The target is a bacterial protein region annotated as a DNA polymerase beta domain.

Target sequence: MNIKVSHAIHKKELLLQYQEQKQKERQLQETALQEAQRLALMLVEQFGIERVYLVGPLAYNKFTAGMKLELALEGIPTGTYASALGYLKQSSTFELDLIDLQQADTWTKLALKEKGKLLAKK

Starting binder sequence: SEFSKVAKEFIDILEESGLKGMAKLVKKAVEEFEEYMASDKAENAPEMVKKLNKVIQKGLKVAIEKGPNKSAKINEIAKELFLKAVDLMP

Modelled complex:
Amino acid sequence: MNIKVSHAIHKKELLLQYQEQKQKERQLQETALQEAQRLALMLVEQFGIERVYLVGPLAYNKFTAGMKLELALEGIPTGTYASALGYLKQSSTFELDLIDLQQADTWTKLALKEKGKLLAKK
Amino acid sequence: SEFSKVAKEFIDILEESGLKGMAKLVKKAVEEFEEYMASDKAENAPEMVKKLNKVIQKGLKVAIEKGPNKSAKINEIAKELFLKAVDLMP
Repeated sequence: MNIKVSHAIHKKELLLQYQEQKQKERQLQETALQEAQRLALMLVEQFGIERVYLVGPLAYNKFTAGMKLELALEGIPTGTYASALGYLKQSSTFELDLIDLQQADTWTKLALKEKGKLLAKK
Repeated sequence: SEFSKVAKEFIDILEESGLKGMAKLVKKAVEEFEEYMASDKAENAPEMVKKLNKVIQKGLKVAIEKGPNKSAKINEIAKELFLKAVDLMP
């Protein structure tokens, strides 16, 4: 077998493996979106949070293994943040980052609201 | 080269993230890969791409675990670096 033909076969195999990993990444992204929606509803319904936004890589279709689900929270009732975070961490297998929008500066609030996806509201 | 530019971007992000040990390991793997692909011996090119990619994926995992800053960017660079490595195969 010619060495150029052998390398063409191996390039095709490597690129197929790459496409398979991209497919797994898309499936993970779909699962992560469903989970983010589930968690957002829980935050609104069980913890009385006013609005929950999806932010970060998942909001831009750039999510991959090892990344955190990033949820921006608006209108967290006094004393509720720690219990909501603890409950969600026990309820989900994804790593979570819950961002309190009331603690963010004005520029950060605008950026998160402009780039985020609203998942749930009261 | 395109490969070298993308490899530098990947390594720079690791260094900026405080991951100097991992950056050094990736740099060594990149140098070994470039030296191999510049040689007249091409028979193990597919295995060298796989070996390089294992190190790239390890660096990517550590960078993502470090925090969300630039995590999406480094993931895209890792993908491009793999594709550029395949392009260097004879």

All structures here, and all verdicts on whether a substitution helps, harms or preserves binding, are computed rather than measured.

The first step is K79E, and this variant's predicted grip on the target is looser than that of the starting design, which remains the baseline. Binder Lys79, in helix 4, lies against target Tyr18 and forms a salt bridge with target Glu25. Glutamate keeps the tyrosine contact but cannot pair with another acid, and probably repels it. The binder shifts on the target, and its Asn75 also loses a hydrogen bond to Glu25.

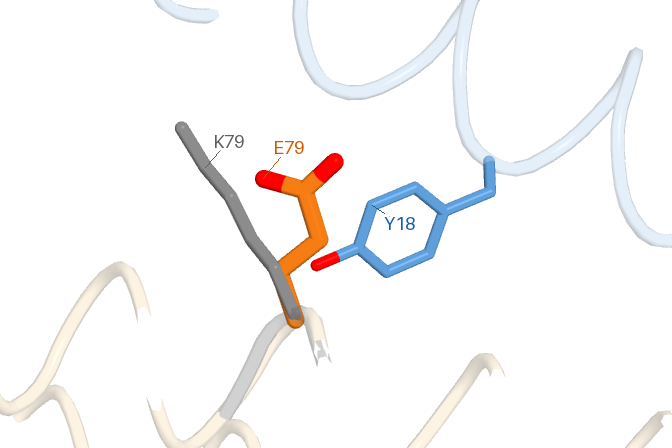
K79E beside target Tyr18, with the old binder laid onto the new pose, the old side chain in gray, the new one in orange and the target in blue. In every panel, a dashed line is a polar contact in that particular model; the text goes by what most predictions agree on, which may be fewer bonds.

Next, I64V/S71R is classed as strongly reducing predicted affinity. Binder Ile64, in helix 3, rests on target loop residues Gly66 and Met67, whereas the shorter valine meets Pro57, Lys62 and Met67. In helix 4, Ser71 only grazes target Met67, and arginine finds no lasting partner. Binder Asn75 lets go of target Glu25 and Thr64, and binder Ala72 leaves Pro57. These losses may explain the drop, but neither substitution can be singled out.

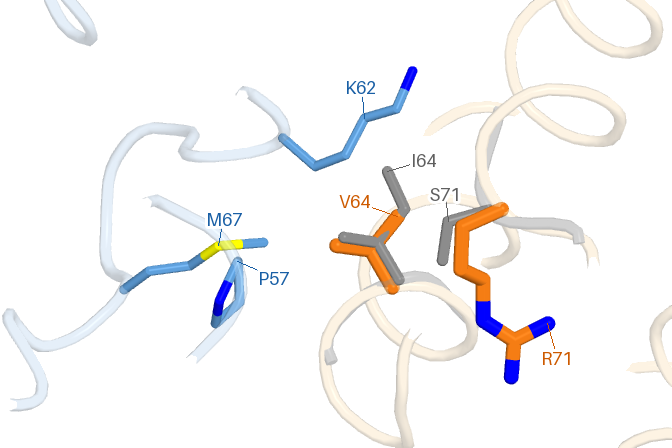
I64V/S71R with target Pro57, Lys62 and Met67, the old binder overlaid on the new pose.

With E76P/F82H, the binder is predicted to grip the target far worse. Both positions are in helix 4, where Glu76 brushes target Lys62 and Phe82 sits against target Leu14 and Tyr18. No reliable bound arrangement emerges, so the new contacts are unknown. Proline tends to break a helix, and histidine is a more polar partner for a hydrophobic patch, so either could be responsible.

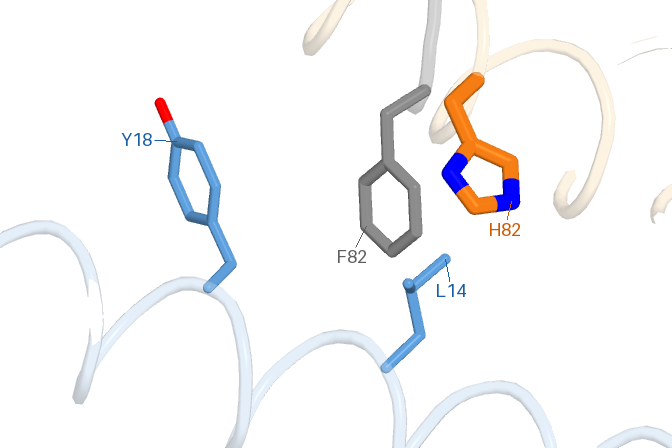
F82H with target Leu14 and Tyr18.

Owing to L83I/M89Q, the modelled complex weakens sharply. In the baseline, Leu83 of helix 4 touches target Tyr18, while Met89, in the binder's terminal loop, lies against target Lys11 and Leu14 and makes a backbone hydrogen bond to Lys11. The variant cannot be placed on the target with confidence. Beta-branched isoleucine may fit the helix less well, and glutamine offers less nonpolar surface, but their effects cannot be separated.

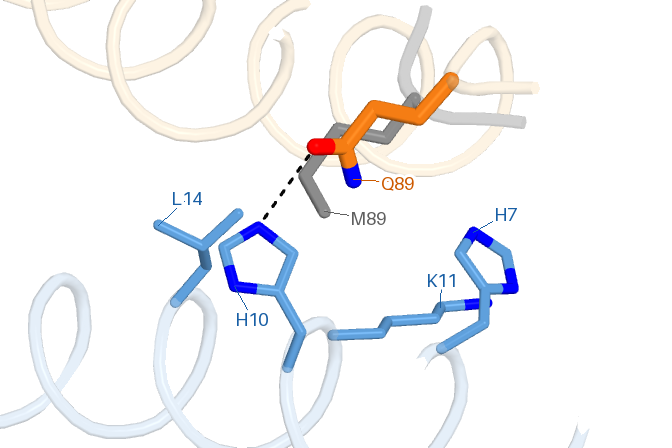
M89Q with target His7, His10, Lys11 and Leu14.

The L83F variant's computed grip is looser than the baseline's. Where leucine meets target Tyr18, the larger ring meets target Leu15, and the binder moves. New hydrogen bonds form to target Lys22 and Tyr60, but the one from binder Asn75 to target Glu25 disappears, as do contacts with target Gly66 and Pro57. The ring may simply be the wrong shape for the space that leucine fills.

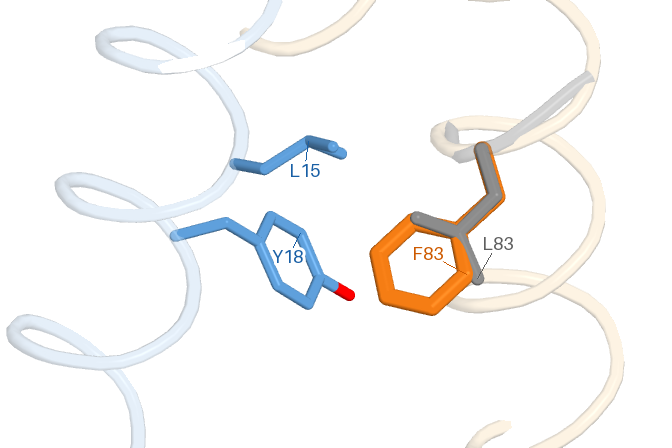
L83F with target Leu15 and Tyr18, the old binder overlaid on the new pose.

The E43V mutant is predicted to be affinity-neutral. Binder Glu43 sits in a loop and only skims target Ile3 and His7, and valine keeps just a faint touch on Ile3. With so little contact before or after, the charge here appears to matter little. The substitution is not kept.

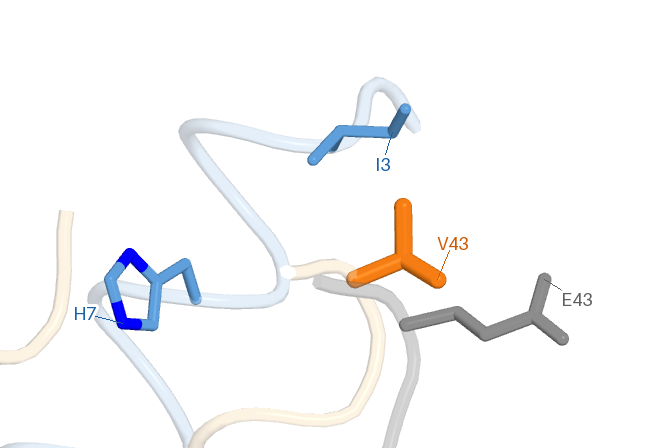
E43V with target Ile3 and His7.

With L83V/V86A, the binder is expected to hold the target far less well. Both substitutions shorten hydrophobic side chains on helix 4: Leu83 contacts target Tyr18, and Val86 nestles among target Lys11, Leu14 and Leu15. The variant has no dependable pose to inspect. A plausible reading is that the two smaller residues together leave this face of the target helix poorly covered.

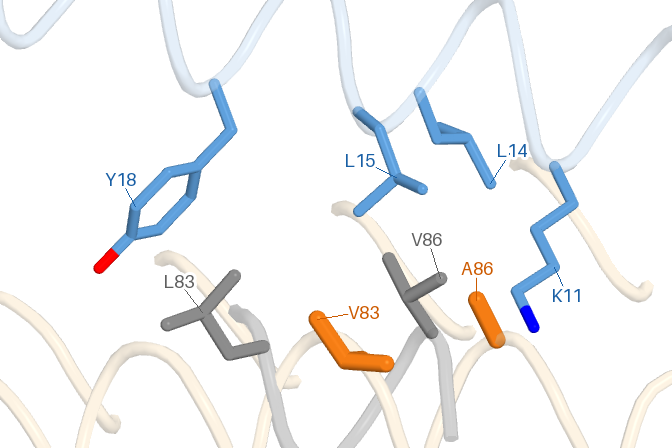
L83V/V86A with target Lys11, Leu14, Leu15 and Tyr18.

After E43I, the modelled complex stays about as stable as before. Isoleucine in this binder loop makes a real contact with target Ile3, which glutamate hardly reaches, while binder Ala72 loses touch with target Pro57. The extra hydrophobic contact brings no evident net gain, and the starting design is still the baseline.

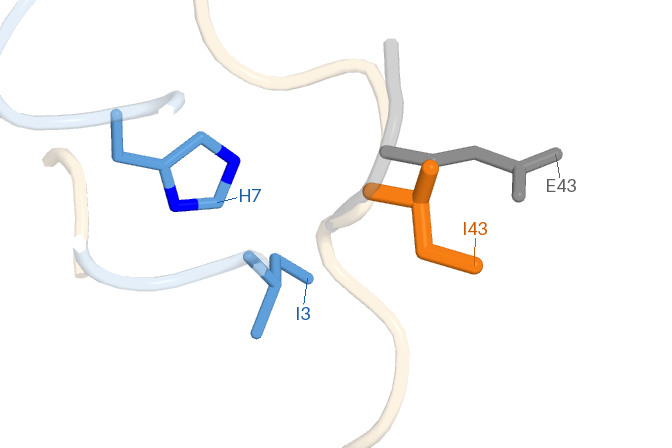
E43I with target Ile3 and His7.

The N69R variant's predicted grip is tighter than before, and it becomes the baseline. Position 69 is in binder helix 4, and neither asparagine nor arginine keeps up any contact with the target, so the contacts do not explain the gain.

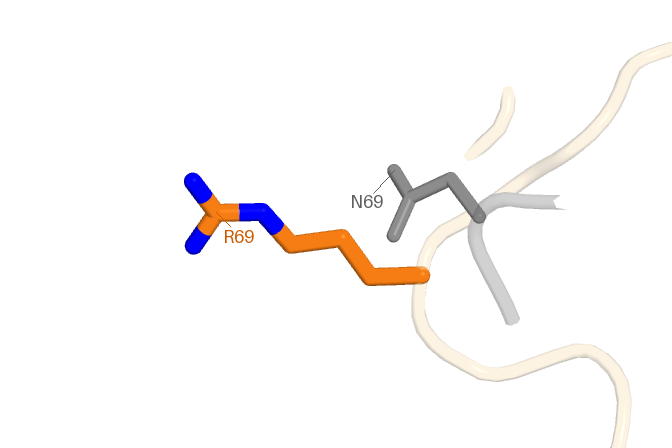
N69R, with no target residue near enough to be drawn.

Added to N69R, P46A/S71A is predicted to enhance affinity, and both substitutions are carried forward. Binder Ala46, in helix 3, lies against target His10 as proline did, and Ala71, in helix 4, grazes target Met67 as serine did. Elsewhere, binder Met89 picks up target His10, and binder Glu76 no longer sits close to the like charge of target Glu25. Alanine generally favors helices and may help seat these two, though the gain belongs to the pair.

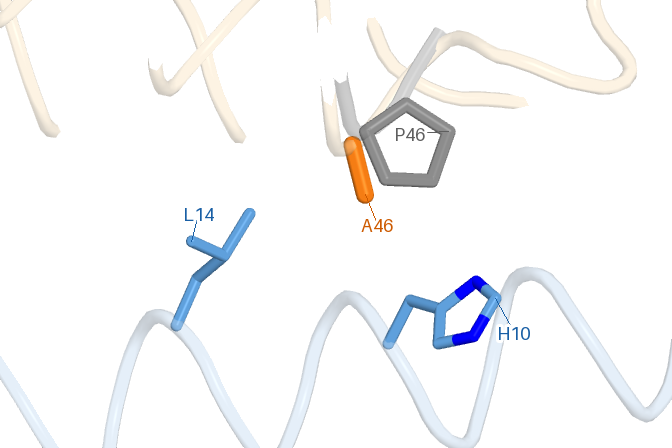
P46A with target His10 and Leu14.

With K79E, now made on the N69R/P46A/S71A baseline, the binder is predicted to grip much worse. Once again glutamate stays on target Tyr18, the pose shifts, and target Glu25 loses both the salt bridge and its hydrogen bond from binder Asn75. The backbone hydrogen bond from binder Ala42 to target His7 goes too. A loss on two backgrounds supports the inference that an acid at position 79 is a poor neighbor for Glu25.

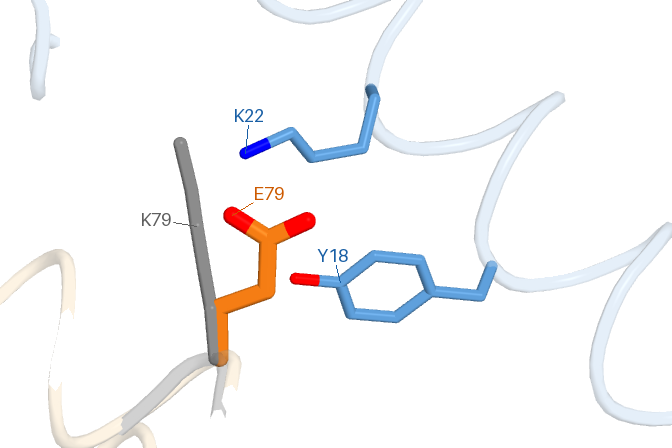
K79E with target Tyr18 and Lys22, the old binder overlaid on the new pose.

N75D leaves the computed strength of the complex about where it was, and is not kept. Binder Asn75, in helix 4, hydrogen-bonds to target Glu25 and touches target Thr64. Aspartate instead forms salt bridges with target Lys22 and Lys62 in a shifted pose, where binder Lys79 parts from Glu25 and binder Leu83 from target Tyr18. The new charge pairs seem to offset those losses, which suggests that the links to Glu25 can be traded for others.

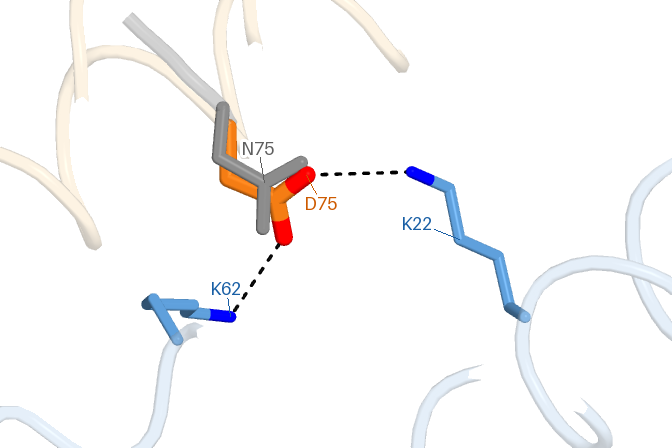
N75D with target Lys22 and Lys62, the old binder overlaid on the new pose.

The A71V/V86I variant's modelled grip is far looser than the baseline's. Both helix 4 side chains grow: Val71 now presses on target Met67, and Ile86 meets the same target Lys11, Leu14 and Leu15 as valine. Binder Asn75 loses its hydrogen bond to target Glu25. The added bulk may stop the helix from settling closely, but the contacts account only partly for so large a drop.

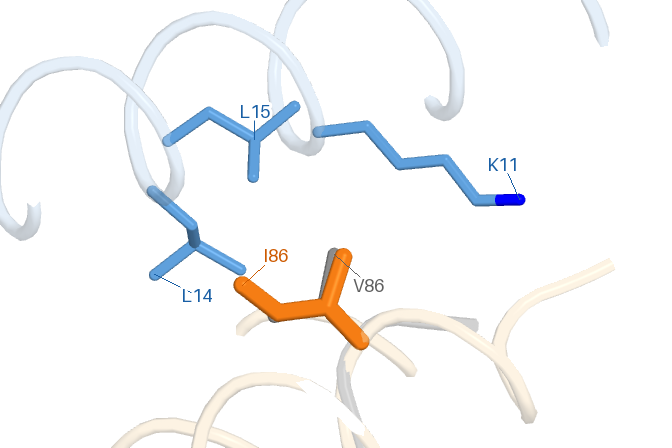
V86I with target Lys11, Leu14 and Leu15.

For I64Y/K79R, the prediction is a large reduction in affinity. Tyr64, on binder helix 3, gives up target Gly66, spreads over target Lys62, Thr64 and Met67, and makes a backbone hydrogen bond to target Tyr60. Binder Arg79 stays on target Tyr18 but, despite its positive charge, has no salt bridge with Glu25. The pose changes and binder Asn75 loses its partners. Either larger residue could be displacing helix 4.

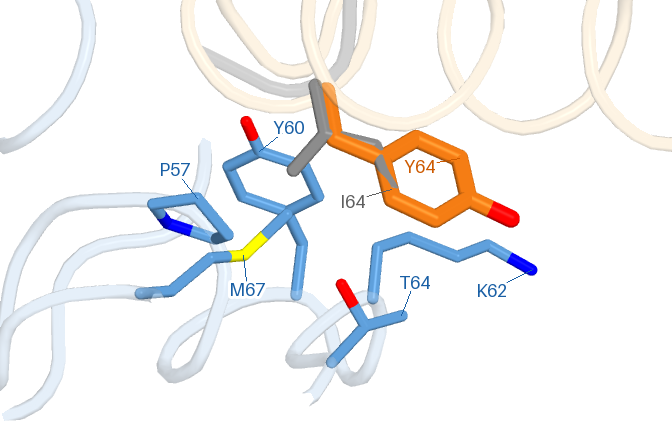
I64Y with target Pro57, Tyr60, Lys62, Thr64 and Met67, the old binder overlaid on the new pose.

With A42P, the binder is expected to grip the target about the same, and the baseline stands. This binder loop position keeps its backbone hydrogen bond to target His7. Proline is probably tolerated because the interaction does not rely on the binder's side chain.

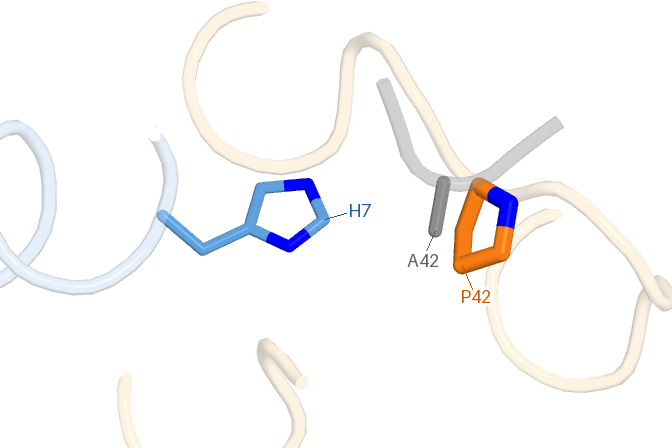
A42P with target His7.

Owing to K79E/M89I, the predicted complex weakens greatly. Binder Glu79 again retains target Tyr18 without a bridge to Glu25, the binder slides, and its Asn75 comes away from target Glu25 and Thr64. In the terminal loop, Ile89 keeps its hold on target Lys11 but exchanges His10 and Leu14 for His7. The earlier steps with K79E alone make the charge reversal the likelier cause.

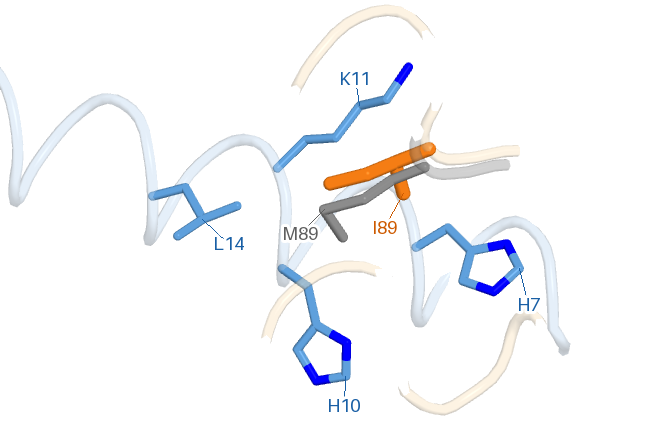
M89I, as part of K79E/M89I, with target His7, His10, Lys11 and Leu14.

For M89I alone, the predicted grip is not appreciably tighter or looser, and methionine stays. Isoleucine again trades target His10 and Leu14 for His7 while preserving the packing and backbone hydrogen bond with Lys11, and binder Asn75 loses its contact with target Thor64. The loop appears to accept another hydrophobic residue, which points to K79E as the main source of the previous step's loss.

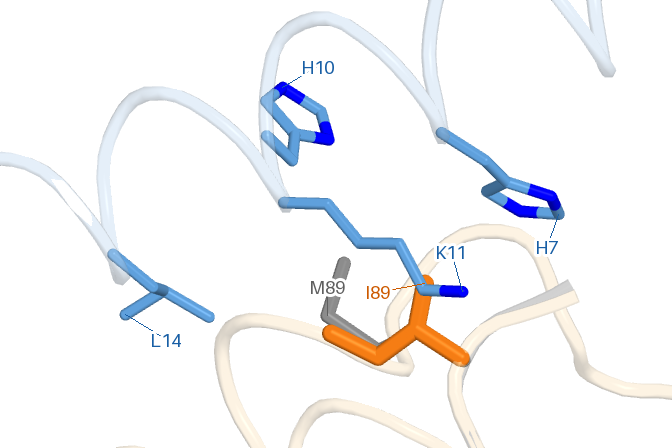
M89I with target His7, His10, Lys11 and Leu14.

The best design overall carries P46A/N69R/S71A and is predicted to bind better than the start, with a confidently modelled interface.

Final sequence: SEFSKVAKEFIDILEESGLKGMAKLVKKAVEEFEEYMASDKAENAAEMVKKLNKVIQKGLKVAIEKGPRKAAKINEIAKELFLKAVDLMP

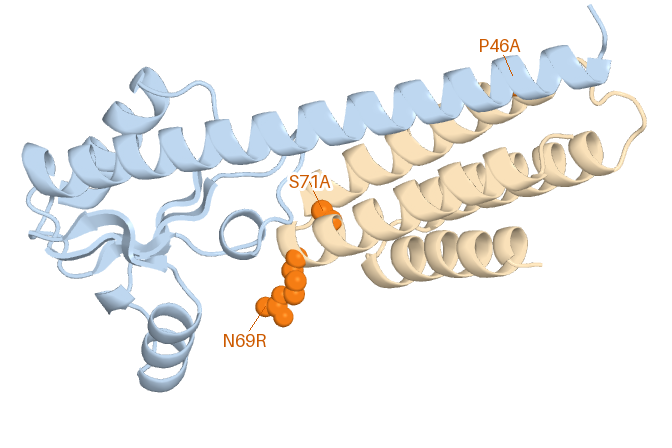
The whole final complex, with the target in pale blue, the binder in pale orange and the P46A/N69R/S71A side chains as orange spheres.

The predictions favor a binder that lays a well-fitted hydrophobic strip along target Lys11, Leu14, Leu15 and Tyr18. Binder Phe82, Leu83, Val86 and Met89 supply it, with Val49 and Lys50 also against Leu14. Leucine is preferred to phenylalanine at 83, while 89 takes methionine or isoleucine. Beside the strip, they favor polar partners matched to the target's charges: binder Lys79 and Asn75 for target Glu25, and binder Glu76 for target Lys62. Aspartate at 75, paired with target lysines, does about as well. Binder Ile64 covers the target loop at Gly66 and Met67. Alanines at binder positions 46 and 71 are favored together, as is arginine at 69 for no visible reason, and loop positions 42 and 43 tolerate the substitutions tried.

The clearest thing to avoid is an acid at binder position 79. The predictions also disfavor paired substitutions that shrink, enlarge or add polarity to the hydrophobic strip, resize Ile64, add bulk at 71 or put proline into helix 4, although the share of each individual substitution in those losses is unresolved.